User: The target is a Rid family hydrolase: PAGSEMLYVSGITPELVPGAPAATPYGDTKTQTISVLKRIEGILKGQGYGWEDVVMMRVLLVGDPAKGGAMDFAGMMEGYNSIYATLTKKPARITSQVAGLVRPGMYAEIEVQAAKPPPK
The starting minibinder is: DEEEDEEDAFVRALLLIVEAARRRGGDGDPNVIIVFADDDGKLFRLSISGDDDEKSMERKAREFVRKNPSRHRRFLRRLLERALRR

Predicted structure:
Amino acid sequence: PAGSEMLYVSGITPELVPGAPAATPYGDTKTQTISVLKRIEGILKGQGYGWEDVVMMRVLLVGDPAKGGAMDFAGMMEGYNSIYATLTKKPARITSQVAGLVRPGMYAEIEVQAAKPPPK
Amino acid sequence: DEEEDEEDAFVRALLLIVEAARRRGGDGDPNVIIVFADDDGKLFRLSISGDDDEKSMERKAREFVRKNPSRHRRFLRRLLERALRR
Repeated sequence: PAGSEMLYVSGITPELVPGAPAATPYGDTKTQTISVLKRIEGILKGQGYGWEDVVMMRVLLVGDPAKGGAMDFAGMMEGYNSIYATLTKKPARITSQVAGLVRPGMYAEIEVQAAKPPPK
Repeated sequence: DEEEDEEDAFVRALLLIVEAARRRGGDGDPNVIIVFADDDGKLFRLSISGDDDEKSMERKAREFVRKNPSRHRRFLRRLLERALRR
């Protein structure tokens, strides 16, 4: 519809965890998912969007060495549910395993698409 | 030549994302905002109005790409792969 707004937030990666061991500078998958979601939240708020406006979420996971190289889907879901467990509107979510992300030790990257209807 | 080719590829990927958003909007041409982070976490924003014609969209996308160094090769590759899927 004319006047609609769409917001595409490209894949966002986690921030370093202060005091983390050198071997796991971004933390585990749960920690990284929460870090990414907090960054996305700031971007959403900065553009006048909220989590209820998010319609699509693409999650890329890297295998966690501490889990034998398997992606930690449960850890990702714990992070996701720190936001979405109490919300009624949830996005379509696609989760894929990839070989790696931009820096070693990153296990999660999340892209979102959000939409708002035309005003009034 | 290599930098110019990357610029063109990135511009194409951005325009395909905008085109896909316009198709999801049915008959309307929505305003489209794209936000991405560089490797240092600095945020960049591209805004395409529903009123922009093809030339205006290309100009805005190219200006955006020129302000954002092509050191985002991994991001560019992912955009192209997504944009080229059927």
Where do they meet?

Model: All structures and outcomes here are computed rather than measured, so real binding may differ. The binder's first strand pairs with the target backbone from Ser4 to Ser10. Its first helix touches target Tyr8, its second strand meets target Ile43 and Gln47, and its third helix forms salt bridges with target Glu109 and Glu111. Each variant is compared with the incumbent, the best design so far.

User: Do Ile33→Met and Asp40→Tyr together weaken or strengthen the binder's predicted grip?

Model: They weaken it, and the model cannot place the variant confidently. In the incumbent, binder Ile33 pairs with the target strand and rests against its Leu7, while loop residue Asp40 only grazes target Arg103. Losing a branched, strand-favoring side chain may hurt, but the replacements cannot be separated.

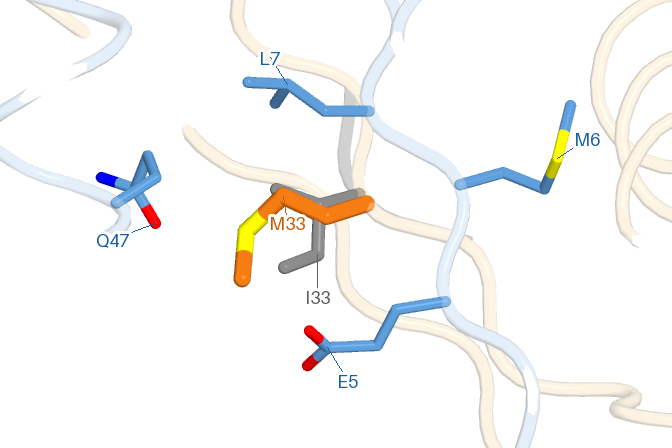
Ile33→Met near target Met6, Leu7 and Gln47, with the old side chain gray, the new one orange and target residues blue. The close-ups each come from a single predicted structure, whose polar contacts are dashed; the text counts only contacts that most of the models share.

User: Tell me whether the variant with Ile33→Tyr and Phe75→Leu gains or loses predicted affinity.

Model: It loses predicted affinity, and no reliable pose emerges. Tyrosine may be too bulky beside target Leu7, while leucine removes the third-helix ring that lies against target Ser10. Either could be responsible.

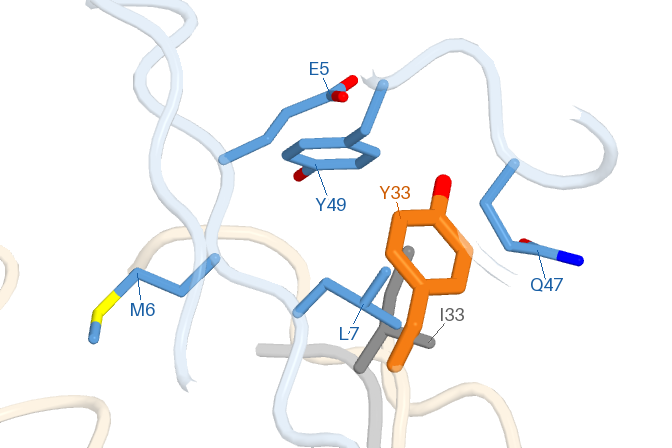
Ile33→Tyr near target Leu7, Gln47 and Tyr49.

User: If Leu43→Lys and Arg74→Glu go into the binder, is the modelled complex more or less stable?

Model: Less stable in the model, with an uncertain placement. Binder Leu43, on the second strand, normally touches target Ile43, and third-helix Arg74 touches target Val102. The variant adds a charge at one hydrophobic contact and reverses the charge at the other.

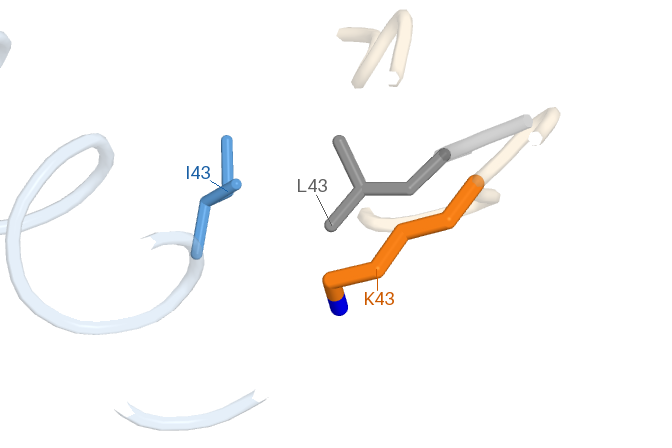
Leu43→Lys beside target Ile43.

User: Would Gly25→Ile with Arg82→Phe strengthen the predicted grip?

Model: No, predicted binding stays roughly where it is. Ile25 gives the first helix a contact with target Met6, and binder Phe36 and Ala37 engage target Ser10. Phe82, however, gives up arginine's hydrogen bond to target Tyr8 and salt bridge to Glu111. Gains and losses may cancel.

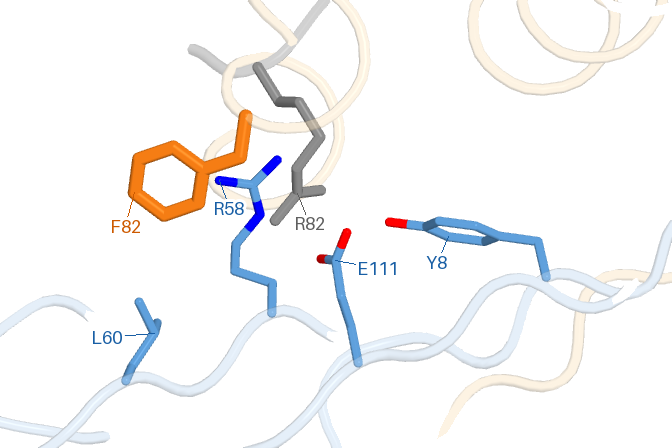
Arg82→Phe near target Tyr8, Arg58 and Glu111.

User: Do Ile33→Phe and Ala37→Tyr weaken or strengthen the modelled grip?

Model: They weaken it, leaving no trustworthy predicted pose. Both put rings on the pairing strand, where Ile33 meets target Leu7 and Ala37 skims target Ser10, Ile12 and Arg39. Crowding is plausible, though neither replacement is isolated.

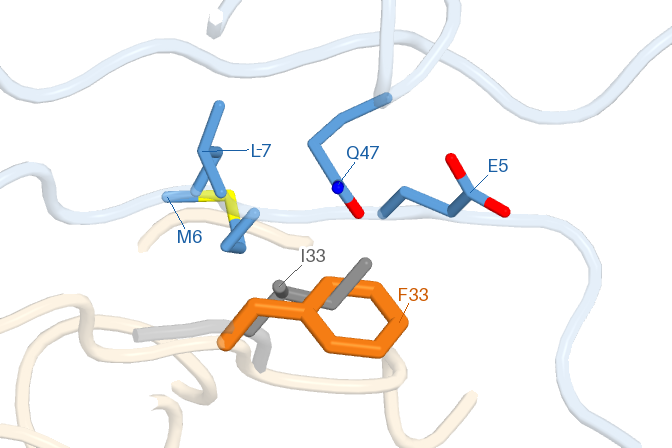
Ile33→Phe near target Met6, Leu7 and Gln47.

User: Tell me whether Leu43→Lys alone gains or loses predicted affinity.

Model: It loses predicted affinity, again without a dependable pose. This replacement is therefore harmful even without Arg74→Glu. Target Ile43 probably needs a nonpolar neighbor, since burying a lysine's charge is costly.

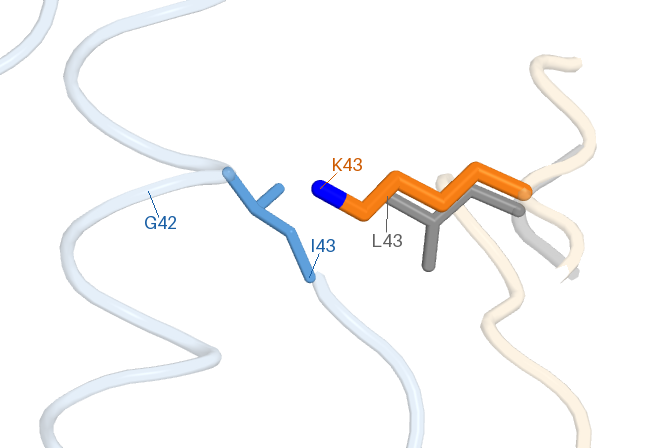
Leu43→Lys beside target Gly42 and Ile43.

User: With Pro30→Lys and Val35→Leu, is the modelled complex more or less stable?

Model: About equally stable in the model, although the binder shifts. Lys30 loses the loop's contacts with target Ser4 and Met6. Leu35 pairs with target Met6 and Tyr8 instead of Tyr8 and Ser10, and binder Ala37 takes over Ser10. The strand apparently slides two residues, trading one set of backbone bonds for another.

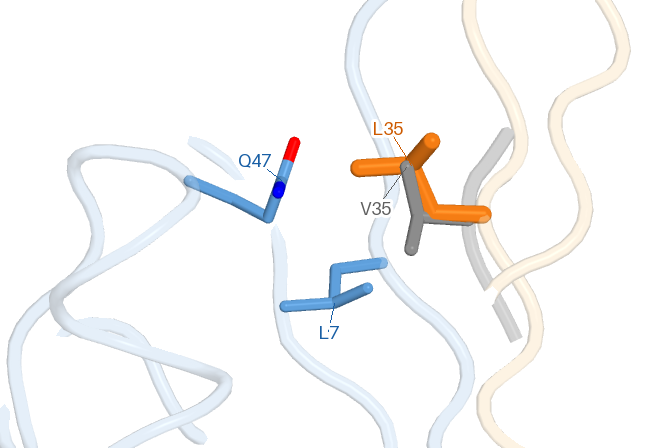
Val35→Leu near target Leu7 and Gln47.

User: Would Gly41→Ser, Arg74→Asp and Leu79→Ile strengthen the predicted grip?

Model: No, expected binding is about the same. Ser41, on the second strand, adds a hydrogen bond to target Glu15. On the third helix, Asp74 nearly loses touch with target Val102, while position 79 still only brushes target Tyr8.

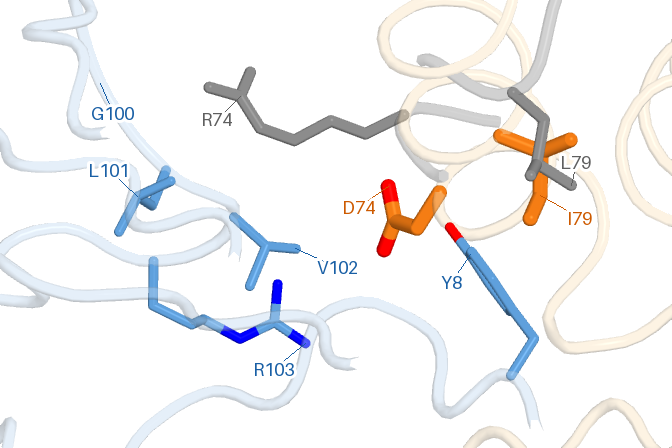
Arg74→Asp and Leu79→Ile near target Tyr8 and Val102.

User: Do Pro30→Val, Ile34→Ser and Arg82→Gly weaken or strengthen the predicted grip?

Model: They weaken it, and the model finds no convincing placement. Binder Ile34 and Arg82 both contact target Tyr8, so shrinking them may uncover that ring, besides removing the bridge to target Glu111. Replacing Pro30 beside target Ser4 and Met6 may also contribute.

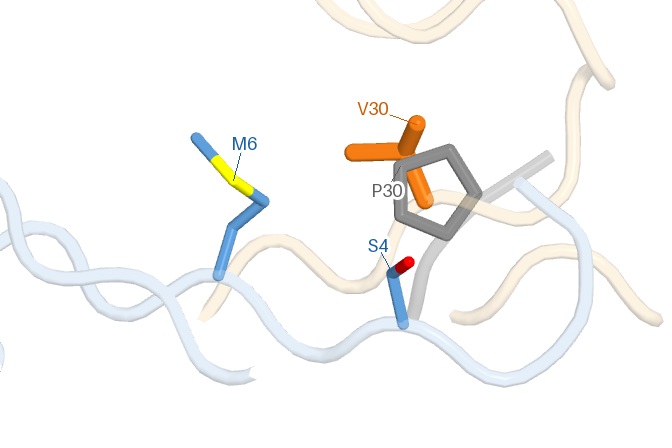
Pro30→Val near target Ser4 and Met6.

User: Tell me whether the variant with Ala37→Leu and Arg85→Gly gains or loses predicted affinity.

Model: It gains predicted affinity and replaces the starting design as the incumbent. Leu37 reaches from the first strand to target Ile12 and Ile43, a hydrophobic patch that alanine hardly reaches, and binder Phe36 settles against target Ser10. Loop position 85 makes no lasting contact either way, so leucine is the likelier cause, though that is unproven.

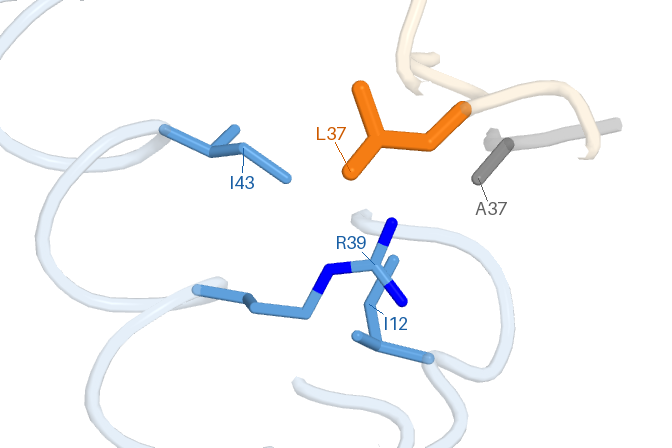
Ala37→Leu near target Ile12, Arg39 and Ile43.

User: If Ile17→Lys, Ala21→Ile and Pro30→Ala go in, is the modelled complex more or less stable?

Model: Far more stable in the model, and all three are carried forward. On the first helix, Lys17 lies against target Tyr8, which Ile17 does not steadily touch in the previous incumbent. Ala21 meets only target Met6, whereas Ile21 also covers Tyr8 and Gln113, with a backbone hydrogen bond to the latter. In the loop, Ala30 touches target Met6 as well as Ser4.

Nearby, binder Arg24 gains contacts with target Met56 and Gln113, and binder Asp27 bonds to the backbone of target Ser4. A few strand contacts go, but better seating of the helix and loop seems to outweigh them.

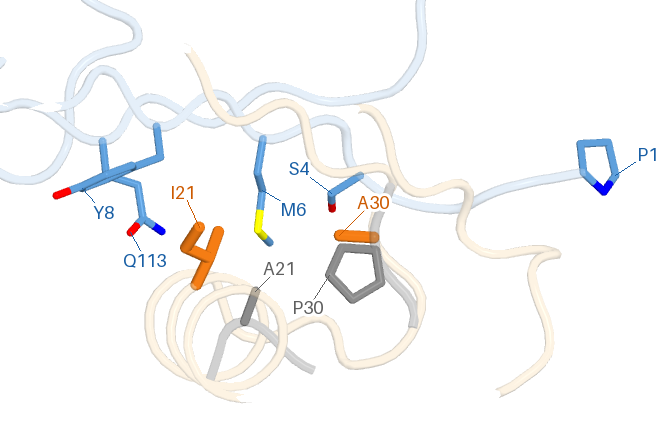
Ala21→Ile and Pro30→Ala near target Ser4, Met6, Tyr8 and Gln113.

User: Would Lys17→Ile with Ile21→Ala strengthen the predicted grip?

Model: No, it greatly weakens the predicted grip. Ile17 still meets target Tyr8, but Ala21 barely reaches target Met6, and binder Arg24 leaves target Gln113. Ala30 cannot sustain the gain without this pair, and the contacts suggest that position 21 matters more.

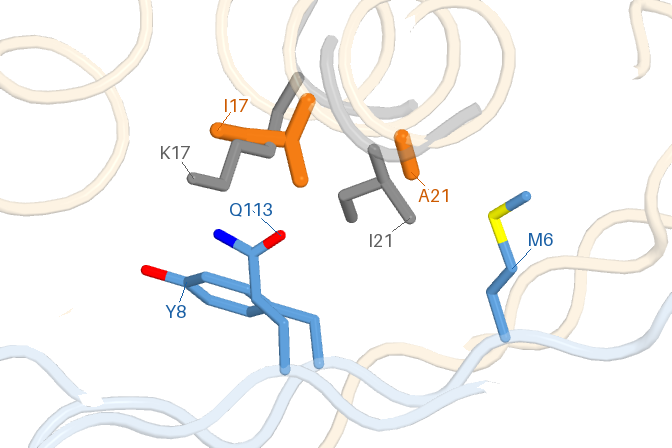
Ile21→Ala and Lys17→Ile near target Met6, Tyr8 and Gln113.

User: Does Asp39→Glu weaken or strengthen the modelled grip?

Model: It strengthens the modelled grip, and this variant becomes the incumbent. Either acid in this binder loop forms a salt bridge with target Arg103, so the contacts alone do not explain the gain. Glutamate's extra methylene may let the bridge form with less strain.

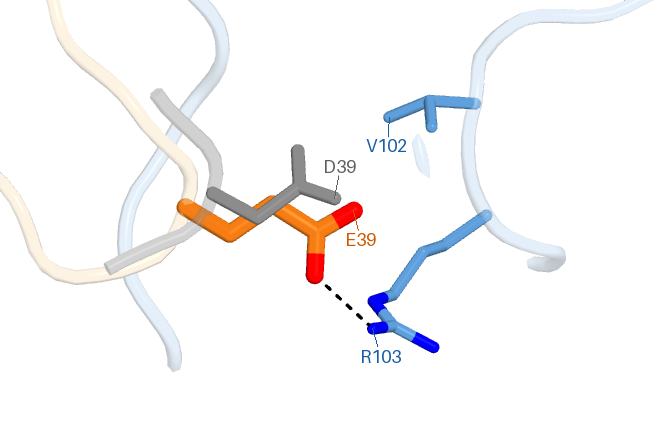
Asp39→Glu near target Val102 and Arg103.

User: Tell me whether the variant with Arg24→Lys, Ala30→Pro and Phe36→Ser gains or loses predicted affinity.

Model: It loses a great deal of predicted affinity. Lys24 leaves target Met56 and only grazes Gln113, while binder Ile21 and Asp27 lose their hydrogen bonds to target Gln113 and Ser4. Positions 30 and 36 keep similar contacts. The helix and loop appear to loosen despite some added strand contacts, but no single replacement can be blamed.

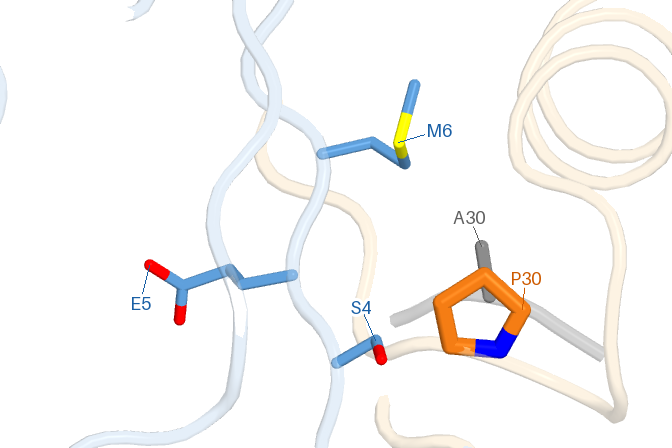
Ala30→Pro near target Ser4, Glu5 and Met6.

User: With Ile21→Phe, is the modelled complex more or less stable?

Model: Much less stable in the model. Phe21 still touches target Tyr8 and Gln113 but loses Met6 and the backbone hydrogen bond. Binder Arg24, Ala30 and Phe75 each lose a contact too. The ring probably fits poorly where isoleucine nestles, so hydrophobicity alone seems insufficient.

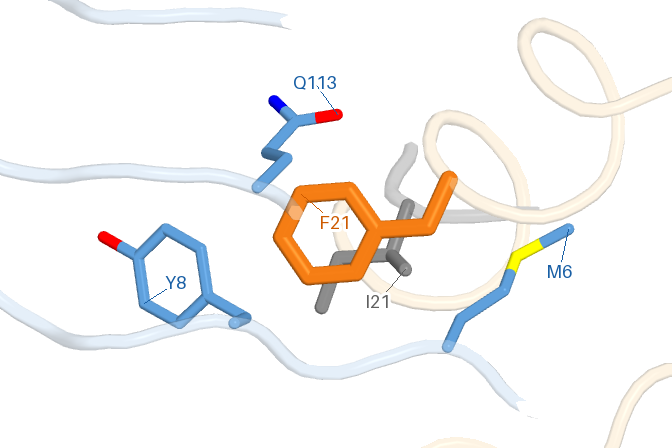
Ile21→Phe near target Met6, Tyr8 and Gln113.

User: Would Lys17→Met, Val35→Asn and Leu37→Arg strengthen the predicted grip?

Model: No, they sharply weaken the predicted grip. Met17 stays on target Tyr8, and Asn35 keeps the strand pairing but leaves target Leu7. Arg37 abandons target Ile43 and puts its positive charge beside target Arg39, while binder Glu39 loses its salt bridge. Charge repulsion and polar groups on a hydrophobic surface are plausible causes.

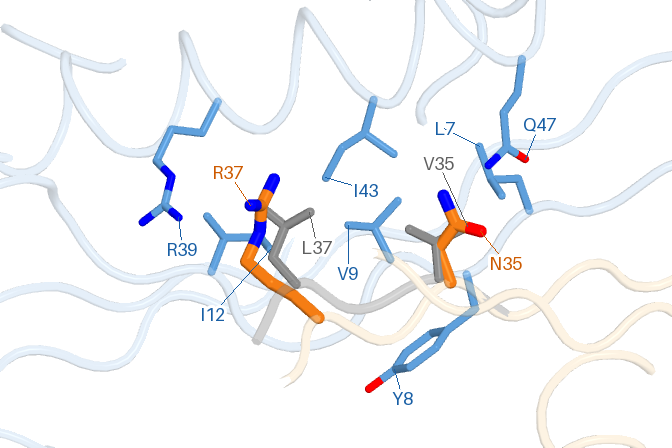
Val35→Asn and Leu37→Arg near target Leu7, Ile12, Arg39 and Ile43.

User: Do Lys17→Met, Arg22→Lys and Val35→Ile weaken or strengthen the modelled grip?

Model: They weaken it greatly in the model, and the contacts do not show why. Met17 retains target Tyr8, first-helix position 22 still skims target Met6, and Ile35 even adds target Val9 and Gln47. Only the contact between binder Arg74 and target Val102 disappears. Met17 is shared with the previous variant, which makes it suspect without isolating it.

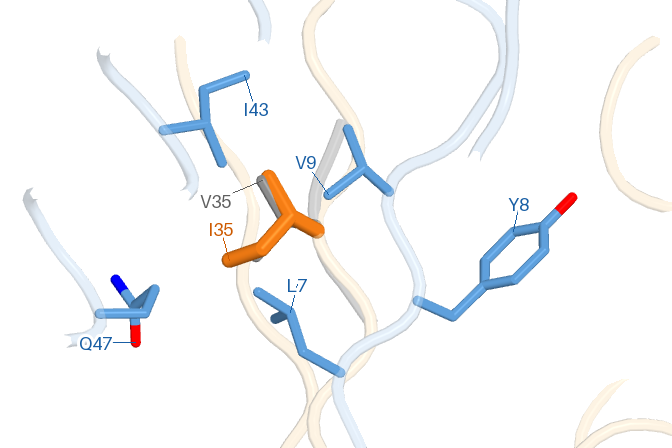
Val35→Ile near target Leu7, Val9, Ile43 and Gln47.

User: Tell me whether the variant with Asn31→Ala, Val35→Trp and Arg82→Gln gains or loses predicted affinity.

Model: It loses predicted affinity. The first strand stays paired, but Ala31 drops a hydrogen bond to target Glu5, and Trp35 trades target Leu7 for Gln47. Gln82 loses the bridge to target Glu111. Binder Leu37 also leaves target Ile43 and binder Glu39 loses its salt bridge, perhaps because tryptophan displaces the strand's end.

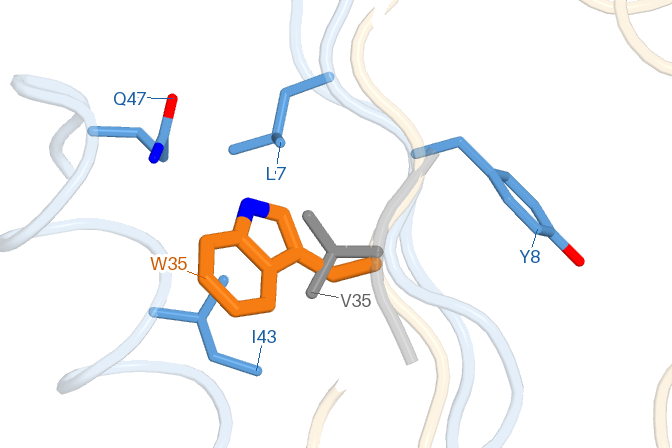
Val35→Trp near target Leu7, Ile43 and Gln47.

User: If Asp53→Asn goes in, is the modelled complex more or less stable?

Model: About equally stable in the model, so the incumbent stays. This binder loop position has no persistent target contact with either side chain, which probably explains why its charge matters little.

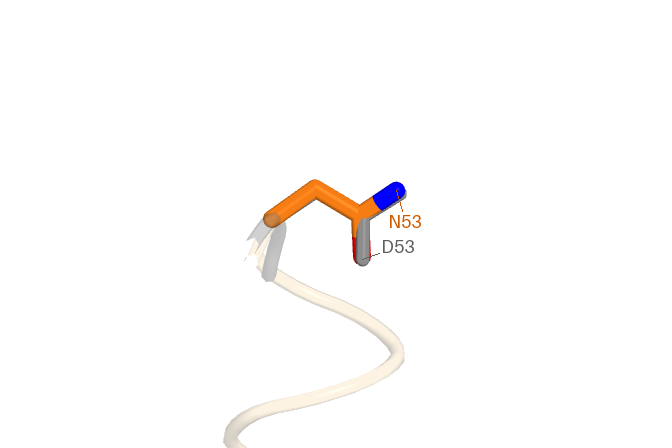
Asp53→Asn, with no target residue close enough to draw.

User: Which design is best overall?

Model: The incumbent carrying Ile17→Lys, Ala21→Ile, Pro30→Ala, Ala37→Leu, Asp39→Glu and Arg85→Gly. It is predicted to bind far better than the start, with a confidently modelled interface.
Its sequence is: DEEEDEEDAFVRALLLKVEAIRRRGGDGDANVIIVFLDEDGKLFRLSISGDDDEKSMERKAREFVRKNPSRHRRFLRRLLERALGR

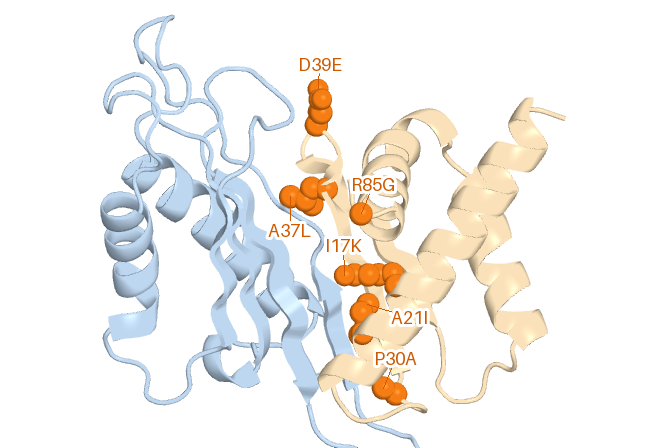
The whole final complex, with the target pale blue, the binder pale orange and side chains that differ from the start as orange spheres.

User: What does this target want from a binder?

Model: The predictions favor a strand paired with target Ser4 through Ser10 by binder Asn31, Ile33 and Val35. Aliphatic side chains of moderate size, at binder Ile33, Val35, Leu37 and Leu43, cover target Leu7, Ile12 and Ile43. On the other face, binder Ile21 fits among target Met6, Tyr8 and Gln113, supported by binder Lys17, Arg24, Asp27, Ala30 and Ile34. Around this core, the predictions favor glutamate at binder position 39 for target Arg103, and the best design keeps binder Arg78 and Arg82 opposite target Glu109 and Glu111.

They most clearly disfavor phenylalanine at binder position 21 and lysine at 43. Less certainly, because the replacements come in groups, they argue against shrinking position 21, rings at 33 or 35, methionine at 17, and a positive charge at 37 beside target Arg39.